# Engineering a nanobody against a mycobacterial YCII-related domain-containing protein

Target sequence: MAEFVFAYRMPENYQMGETDVREAWQAWFAGMGEDLLDMGKPAAAAETVGRCGNATWLGGFSIIRANSAEKALEIARRCPGLASGGGVEVATLLDLR

Starting nanobody, numbered sequentially along the chain: QVQLVESGGGSVQAGGSLRLSCAASGTLFWIYYVGWFRQAPGKEREGVAALNNLTGTTYYADSVKGRFTVSLDNAKNTVYLQMNSLKPEDTALYYCAAVRRNLRDKLDPDSYDYWGQGTQVTVSA

A model of the two together, with the target as the first chain:
Amino acid sequence: MAEFVFAYRMPENYQMGETDVREAWQAWFAGMGEDLLDMGKPAAAAETVGRCGNATWLGGFSIIRANSAEKALEIARRCPGLASGGGVEVATLLDLR
Amino acid sequence: QVQLVESGGGSVQAGGSLRLSCAASGTLFWIYYVGWFRQAPGKEREGVAALNNLTGTTYYADSVKGRFTVSLDNAKNTVYLQMNSLKPEDTALYYCAAVRRNLRDKLDPDSYDYWGQGTQVTVSA
């Protein structure tokens, strides 16, 4: 199995705090079971330096394991952030031996 | 930034019951496990019980199985430890703790990142 970072991109007008949104995120995390390695942290007041685009802002991250990049993308496609107008950057974490 | 506050400790005779509470001042939303730990005078801190906050799965030390139950009230951001059939050996300072990572050993105190201040439980013979 490989490890992946999910970096959550939030839309410019994102508002946190709705109970239904939090429940959707909890259900998505629970559905990963043991493959959720680190829930990460939510982030706020994001700023950018350099070429980061301007449509979304970094709202948090998690670390997960999956059998393949394809499987990691399948999990990411169900992230509640997509329904809110956000996105998920998915990258393979390298083993530095 | 979660802060944890334990309450419900006290003195009780052997065979009695107590319920400890662990109230989170922040949200439990980004917490993977909540655990209960205890430390008796002159002894190492040891794991008692843990709860997977995502699935509700519970874990217990052998010494408390069948007597202690851990549970969660999401509406109050509070985790409980129901302690029944208490013994003098259960006398200790009880802590709750939390972590955002998956763990191999859910009862290892060295794996937990956020800690409460503790609440005293004293069980007299």
């Amino acid at each position: 199995m490989a490890e992946f970072v999910f970096a959550y991109r939030m839309p410019e007008n994102y508002q946190m705090g709705e109970t239904d949104v939090r429940e959707a995120w909890q259900a998505w995390f629970a559905g990963m079971g043991e493959d959720l390695l680190d829930m990460g942290k939510p982030a706020a007041a994001a700023e950018t330096v350099g070429r980061c685009g301007n449509a979304t802002w970094l709202g948090g991250f998690s670390i997960i394991r999956a059998n393949s990049a394809e499987k990691a993308l399948e999990i990411a496609r169900r992230c509640p952030g997509l329904a809110s107008g956000g996105g998920v950057e998915v990258a393979t974490l390298l083993d530095l031996r | 930034q979660v802060q944890l506050v334990e309450s419900g400790g006290g003195s009780v005779q052997a065979g009695g019951s107590l319920r400890l509470s662990c109230a989170a001042s922040g949200t439990l939303f980004w917490i993977y496990y909540v655990g209960w730990f205890r430390q008796a005078p002159g002894k190492e801190r040891e794991g008692v019980a843990a709860l997977n906050n995502l699935t509700g799965t519970t874990y217990y030390a052998d010494s408390v199985k069948g007597r202690f139950t851990v549970s969660l009230d999401n509406a109050k951001n509070t985790v409980y430890l129901q302690m029944n059939s208490l013994k003098p050996e259960d006398t200790a300072l009880y802590y709750c703790a939390a972590v955002r990572r998956n763990l191999r050993d859910k009862l290892d105190p060295d794996s937990y990142d956020y800690w409460g201040q503790g609440t005293q439980v004293t069980v007299s013979a």

All structures and outcomes described here were predicted by computation, and none was measured experimentally.

## Round 1

Under I31W + R100D, interaction with the target was predicted to be strongly disfavoured, with no reliable pose. In the starting baseline, Ile31 in CDR1 had only grazed target Met39. Arg100 in CDR3 had hydrogen-bonded to the backbone of target Met39 and Gly40 and lain against the like-charged Lys41. Aspartate might have complemented that lysine but sat near the acidic target Asp38, while tryptophan added considerable bulk. Either replacement could have been responsible.

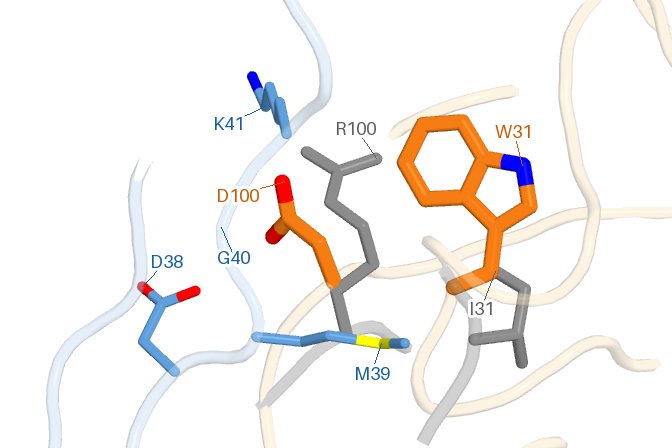
I31W + R100D near target Asp38, Met39, Gly40 and Lys41, with old side chains gray, new ones orange and target residues blue. Dashes in these pictures mark polar contacts in a single prediction; the text follows the consensus of the predictions, so the two can differ.

## Round 2

Relative to the baseline, W30D + N102M was predicted to bind far worse and lacked a dependable pose. Trp30 in CDR1 had packed against target Phe29, Met39 and Pro42, a nonpolar patch probably ill suited to a carboxylate. Asn102 in CDR3 had hydrogen-bonded to target Glu34 and the Leu37 backbone. The two effects could not be separated.

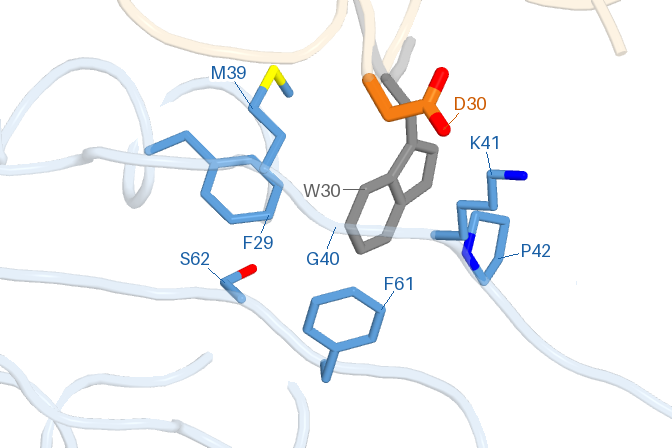
W30D, laid onto the baseline pose, near target Phe29, Met39 and Pro42.

## Round 3

F29L + N102I was classed as roughly neutral for predicted affinity, and the baseline stood. The binder's Phe29 in CDR1 had rested on Arg22, Trp25 and Gln26 of a target helix; leucine kept the last two and exchanged Arg22 for target Phe29. Ile102 gave up the hydrogen bonds to target Glu34 but packed against it and retained the Leu37 backbone bond. Binder Trp30 also reached target Tyr8. New packing may have offset the losses.

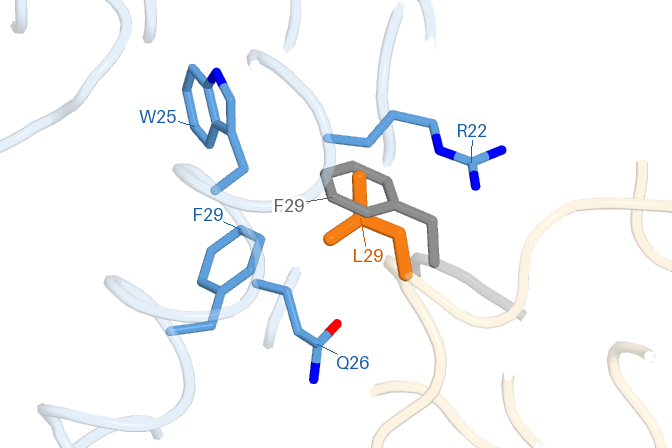
F29L beside target Arg22, Trp25, Gln26 and Phe29.

## Round 4

With L54F + N102I, the modelled interaction was heavily disfavoured, and no convincing pose emerged. Leu54 in CDR2 had fitted against target Phe29, Ala30 and Met39. Because N102I had been tolerated in round 3, albeit with a different partner, suspicion fell on Phe54, whose rigid ring may have crowded this site.

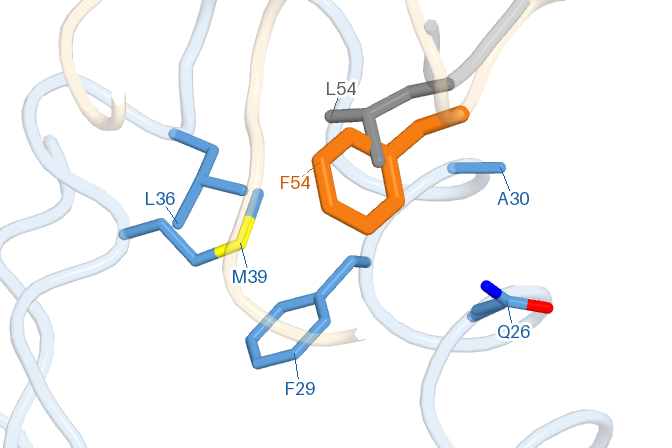
L54F near target Phe29, Ala30 and Met39.

## Round 5

Compared with the baseline, R100K was expected to bind far worse and could not be placed reliably. Lysine preserved the positive charge near target Lys41 but lacked the guanidinium group through which Arg100 had reached the Gly40 backbone. The contacts alone did not explain so large a penalty for a conservative replacement.

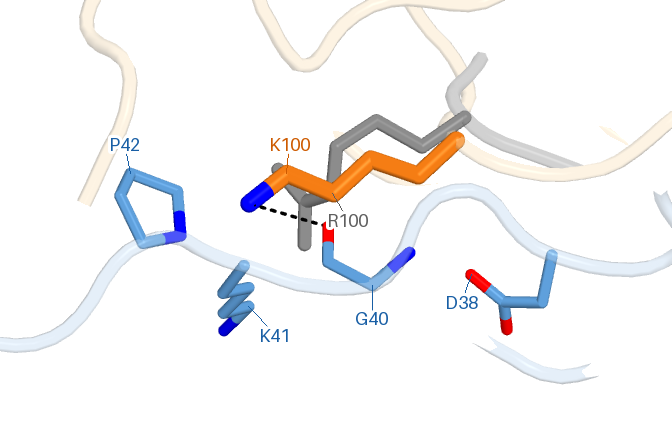
R100K near target Asp38, Gly40, Lys41 and Pro42.

## Round 6

F29D + N102K was judged strongly affinity-reducing in the prediction, with no settled pose. Opposite charges were available nearby, target Arg22 for binder Asp29 and target Glu34 for binder Lys102. Any attraction apparently failed to repay the loss of aromatic packing at position 29 or the cost of stripping water from the new charges.

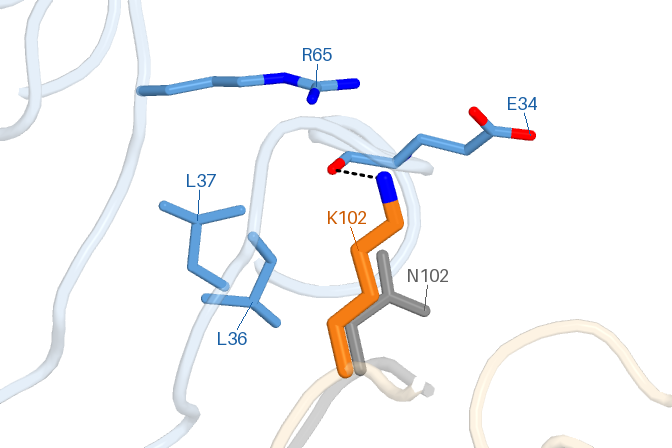
N102K near target Glu34, Leu36, Leu37 and Arg65.

## Round 7

Under N53Y + L54Y, the computed interaction was strongly disfavoured and its pose uncertain. In CDR2, Asn53 had only brushed target Gln26, whereas Leu54 had occupied the nonpolar site by target Phe29, Ala30 and Met39. The result echoed round 4, suggesting little room for a ring at position 54, although Tyr53 could also have contributed.

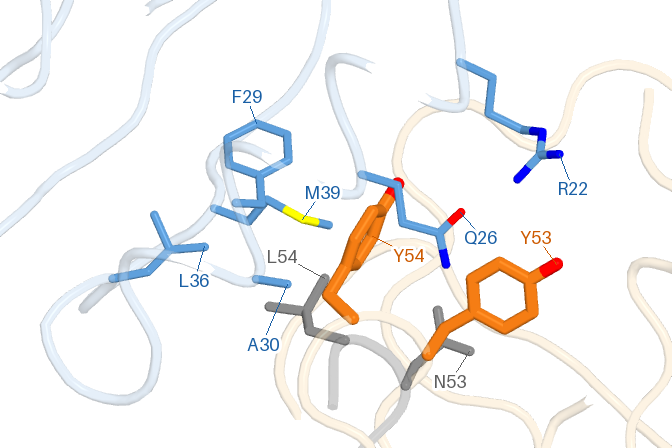
N53Y + L54Y near target Gln26, Phe29, Ala30 and Met39.

## Round 8

Relative to the baseline, Y32M + R101Q was predicted to bind worse, again without a trustworthy pose. Tyr32 in CDR1 had hydrogen-bonded to the backbone of target Gly33 and Leu36 while packing on Leu36 and Met39. Methionine offered no hydroxyl for those bonds, and glutamine removed the positive charge that Arg101 in CDR3 had held against target Asp38. Both losses plausibly mattered.

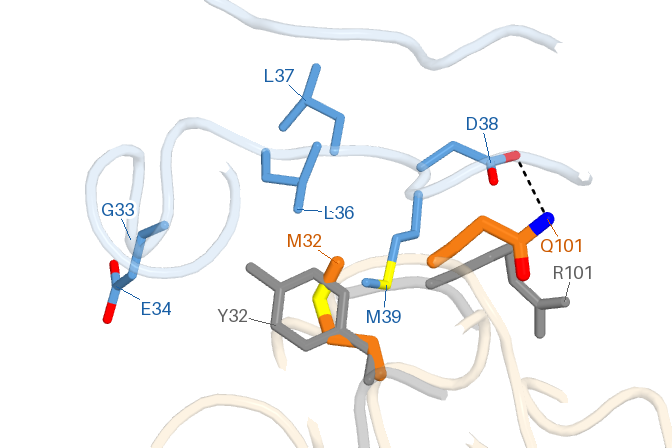
Y32M + R101Q near target Gly33, Leu36, Asp38 and Met39.

## Round 9

I31T + R101K was classed as affinity-enhancing in the model and became the baseline. Like their predecessors, Thr31 skimmed target Met39 and Lys101 rested on target Asp38, preserving a positive charge there. Binder Arg100 gained packing on Met39, but binder Phe29, Trp30 and Leu54 lost contact with target Trp25, Pro42 and Met39, respectively. These shifts did not readily explain the improvement.

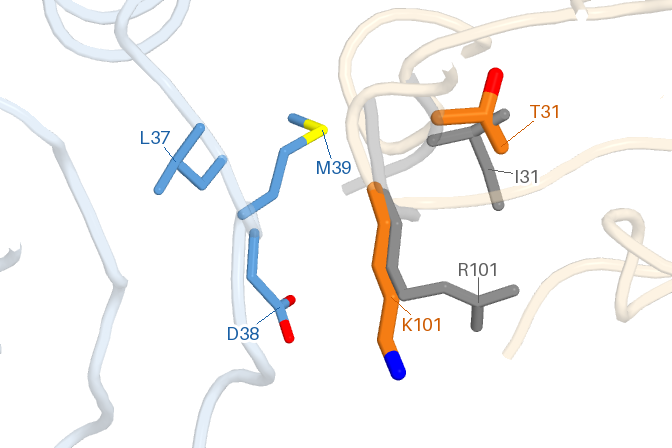
I31T + R101K beside target Leu37, Asp38 and Met39.

## Round 10

With T31S + Y32L, interaction was predicted to be sharply disfavoured, and no clear pose was found. Serine trimmed a binder residue that had scarcely met the target. Leucine, like methionine earlier, removed the Tyr32 hydroxyl that bonded to the backbone of target Gly33 and Leu36, making it the likelier cause.

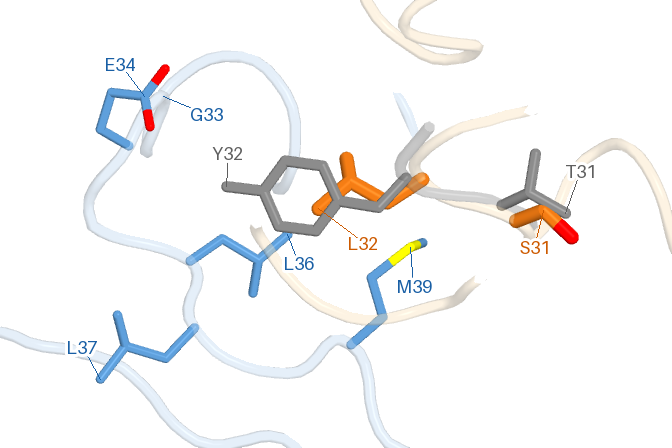
T31S + Y32L near target Gly33, Leu36 and Met39.

## Round 11

Against the baseline, T27N + R100T was predicted to bind better, and both replacements were carried forward. Thr27 in CDR1 had lightly touched target Arg22, and Asn27 made no lasting contact. Thr100 kept the backbone bond to target Met39, lost arginine's Met39 packing and Gly40 bond, and formed a hydrogen bond to Asp38. Binder Trp30 gained packing on target Tyr8, Trp25 and Lys41. A short, neutral hydroxyl side chain may have fitted well between the opposite charges of Asp38 and Lys41, though neither replacement was tested alone.

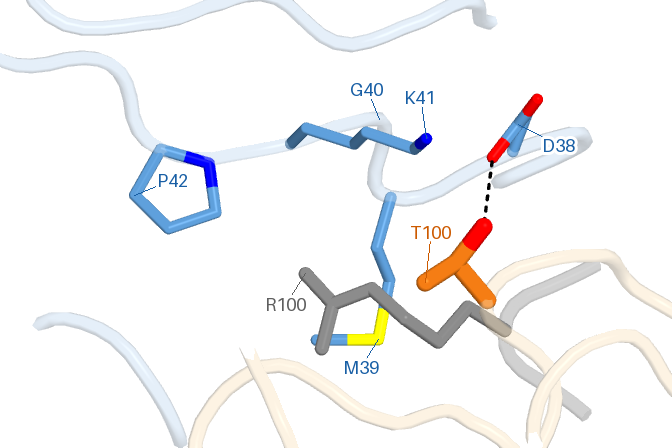
R100T beside target Asp38, Met39, Gly40 and Lys41.

## Round 12

Y32I + Y114W was rated strongly affinity-reducing in the prediction. Ile32 still packed on target Leu36 and Met39 but lost the bonds to the Gly33 and Leu36 backbone. In CDR3, Trp114 merely packed on target Lys41, to which Tyr114 had hydrogen-bonded. Although binder Asn102 gained a bond to the Leu36 backbone, nonpolar contact apparently could not replace the two tyrosine hydroxyls.

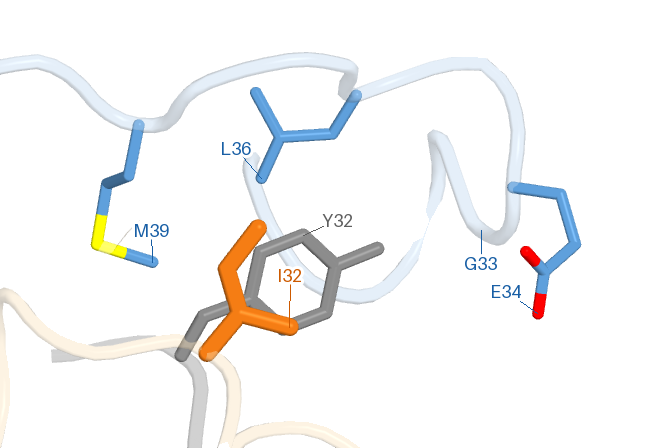
Y32I beside target Gly33, Glu34, Leu36 and Met39.

## Round 13

Under N102L, the modelled interaction was favoured, and this variant became the baseline. Leucine surrendered asparagine's hydrogen bonds to the side chain and backbone of target Glu34. It packed on both Glu34 and Leu37 and kept the backbone bond to Leu37. This single replacement suggested that covering Leu37 and the nonpolar stem of Glu34 was worth more than those polar contacts.

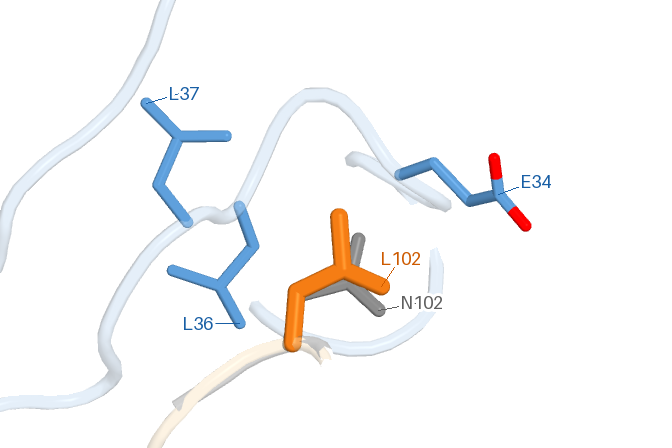
N102L beside target Glu34, Leu36 and Leu37.

## Round 14

Relative to the baseline, L102A was expected to bind worse. Alanine retained the backbone bond and packing with target Leu37 but no longer reached Glu34, probably leaving the site underfilled.

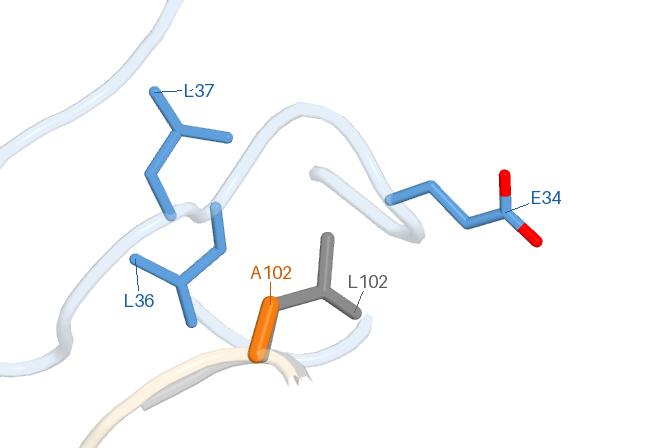
L102A beside target Glu34, Leu36 and Leu37.

## Round 15

F29R was classed as severely reducing predicted affinity and yielded no reliable pose. In this baseline, binder Phe29 packed on target Met16, Arg22 and Gln26, with its backbone hydrogen-bonded to Gln26. Arginine removed the ring and brought a like charge toward Arg22. Together with round 6, this suggested that the site preferred a hydrophobic group to either charge.

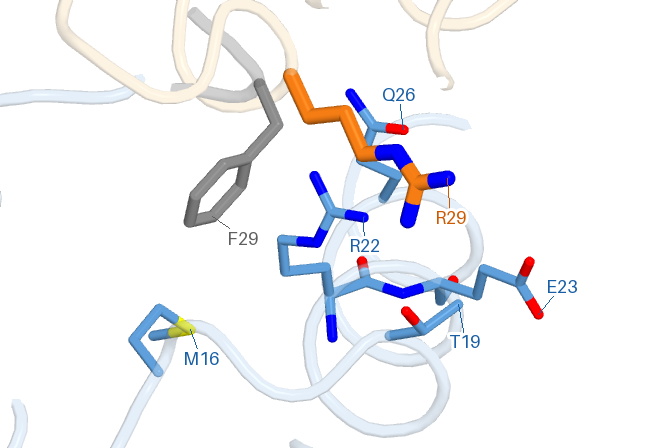
F29R, laid onto the baseline pose, near target Met16, Arg22 and Gln26.

## Round 16

With L102S, interaction was computed to be disfavoured. Like alanine, serine kept the contacts with target Leu37 and lost the packing on Glu34. Its hydroxyl found no compensating hydrogen bond on the target.

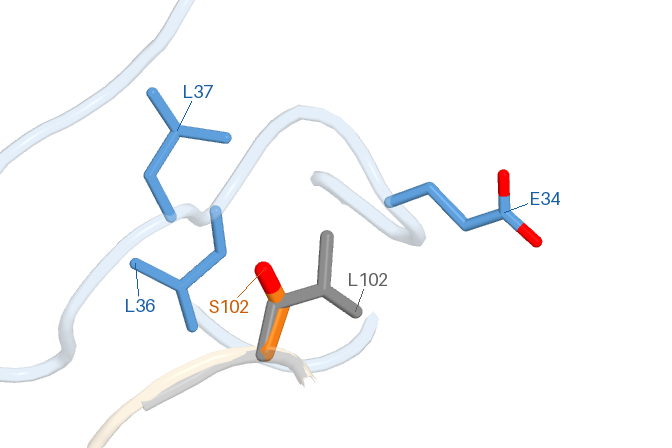
L102S beside target Glu34, Leu36 and Leu37.

## Round 17

Compared with the baseline, F29W + L102Y was predicted to bind worse. Trp29 kept phenylalanine's contacts and added target Trp25, while Tyr102 kept leucine's and added a hydrogen bond to target Glu34. The contacts therefore did not account for the decline, although either larger side chain may have strained the fit.

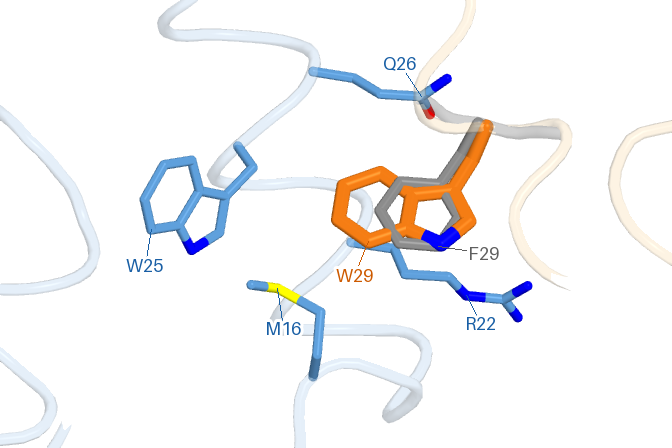
F29W beside target Met16, Arg22, Trp25 and Gln26.

## Round 18

L102H was judged affinity-reducing in the model. Histidine reproduced leucine's packing on target Glu34 and Leu37 and its backbone bond, so no lost contact explained the result. A flat, polar ring perhaps suited this surface less well than a branched aliphatic group.

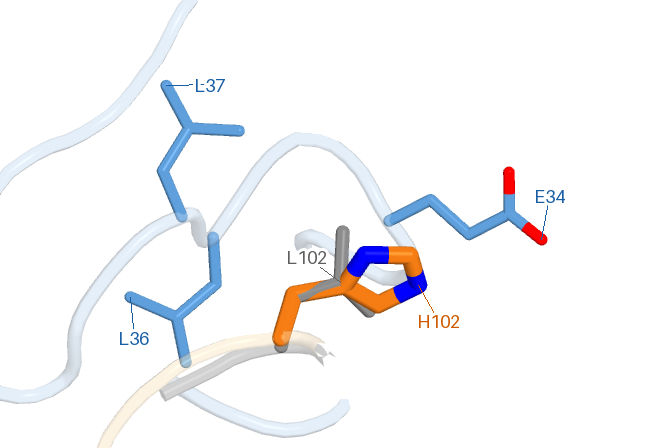
L102H beside target Glu34, Leu36 and Leu37.

## The final design and what the target favoured

The best design came from round 13 and carried T27N + I31T + R100T + R101K + N102L. It was predicted to bind far better than the starting nanobody, with moderate confidence in the modelled interface.

Final sequence: QVQLVESGGGSVQAGGSLRLSCAASGNLFWTYYVGWFRQAPGKEREGVAALNNLTGTTYYADSVKGRFTVSLDNAKNTVYLQMNSLKPEDTALYYCAAVTKLLRDKLDPDSYDYWGQGTQVTVSA

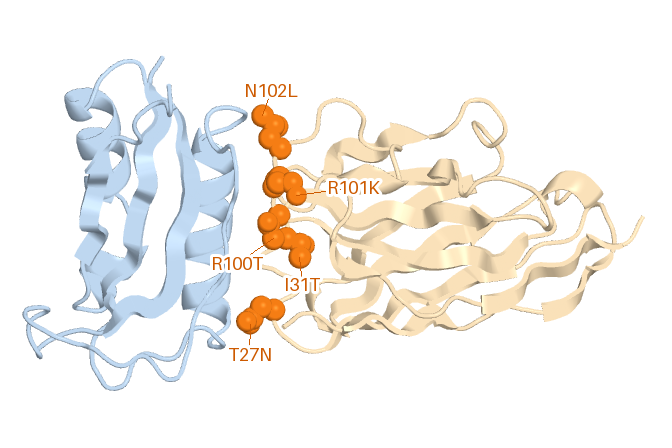
The final complex, with the target pale blue, the binder pale orange and side chains that differ from the start as orange spheres.

The predictions favoured hydrophobic anchors of the right size. Binder Phe29 covered target Met16, Arg22 and Gln26, and Leu54 met target Phe29, Ala30 and Met39. Trp30 spanned target Tyr8, Trp25, Phe29 and the stretch from Met39 to Pro42, also hydrogen-bonding to the Met39 and Gly40 backbone. At binder position 102, leucine beside target Glu34 and Leu37 outperformed asparagine, alanine, serine and histidine.

Along the target loop, the predictions favoured well-placed hydroxyls: binder Tyr32 for the Gly33 and Leu36 backbone, Thr100 for Asp38 and Tyr114 for Lys41. Binder Lys101 kept a positive charge by Asp38, and positions 100 and 102 paired backbone to backbone with target Met39 and Leu37. Binder Thr31 and Asn27, the latter resting on target Pro42 in the final model, appeared peripheral.

The predictions argued against charges at binder positions 29 and 30, aromatic rings at 54, loss of Tyr32, lysine or aspartate at 100, and small or ring-bearing side chains at 102. Of these, only F29R, R100K and the alanine, serine and histidine replacements at 102 were examined singly, so the other preferences remained less certain.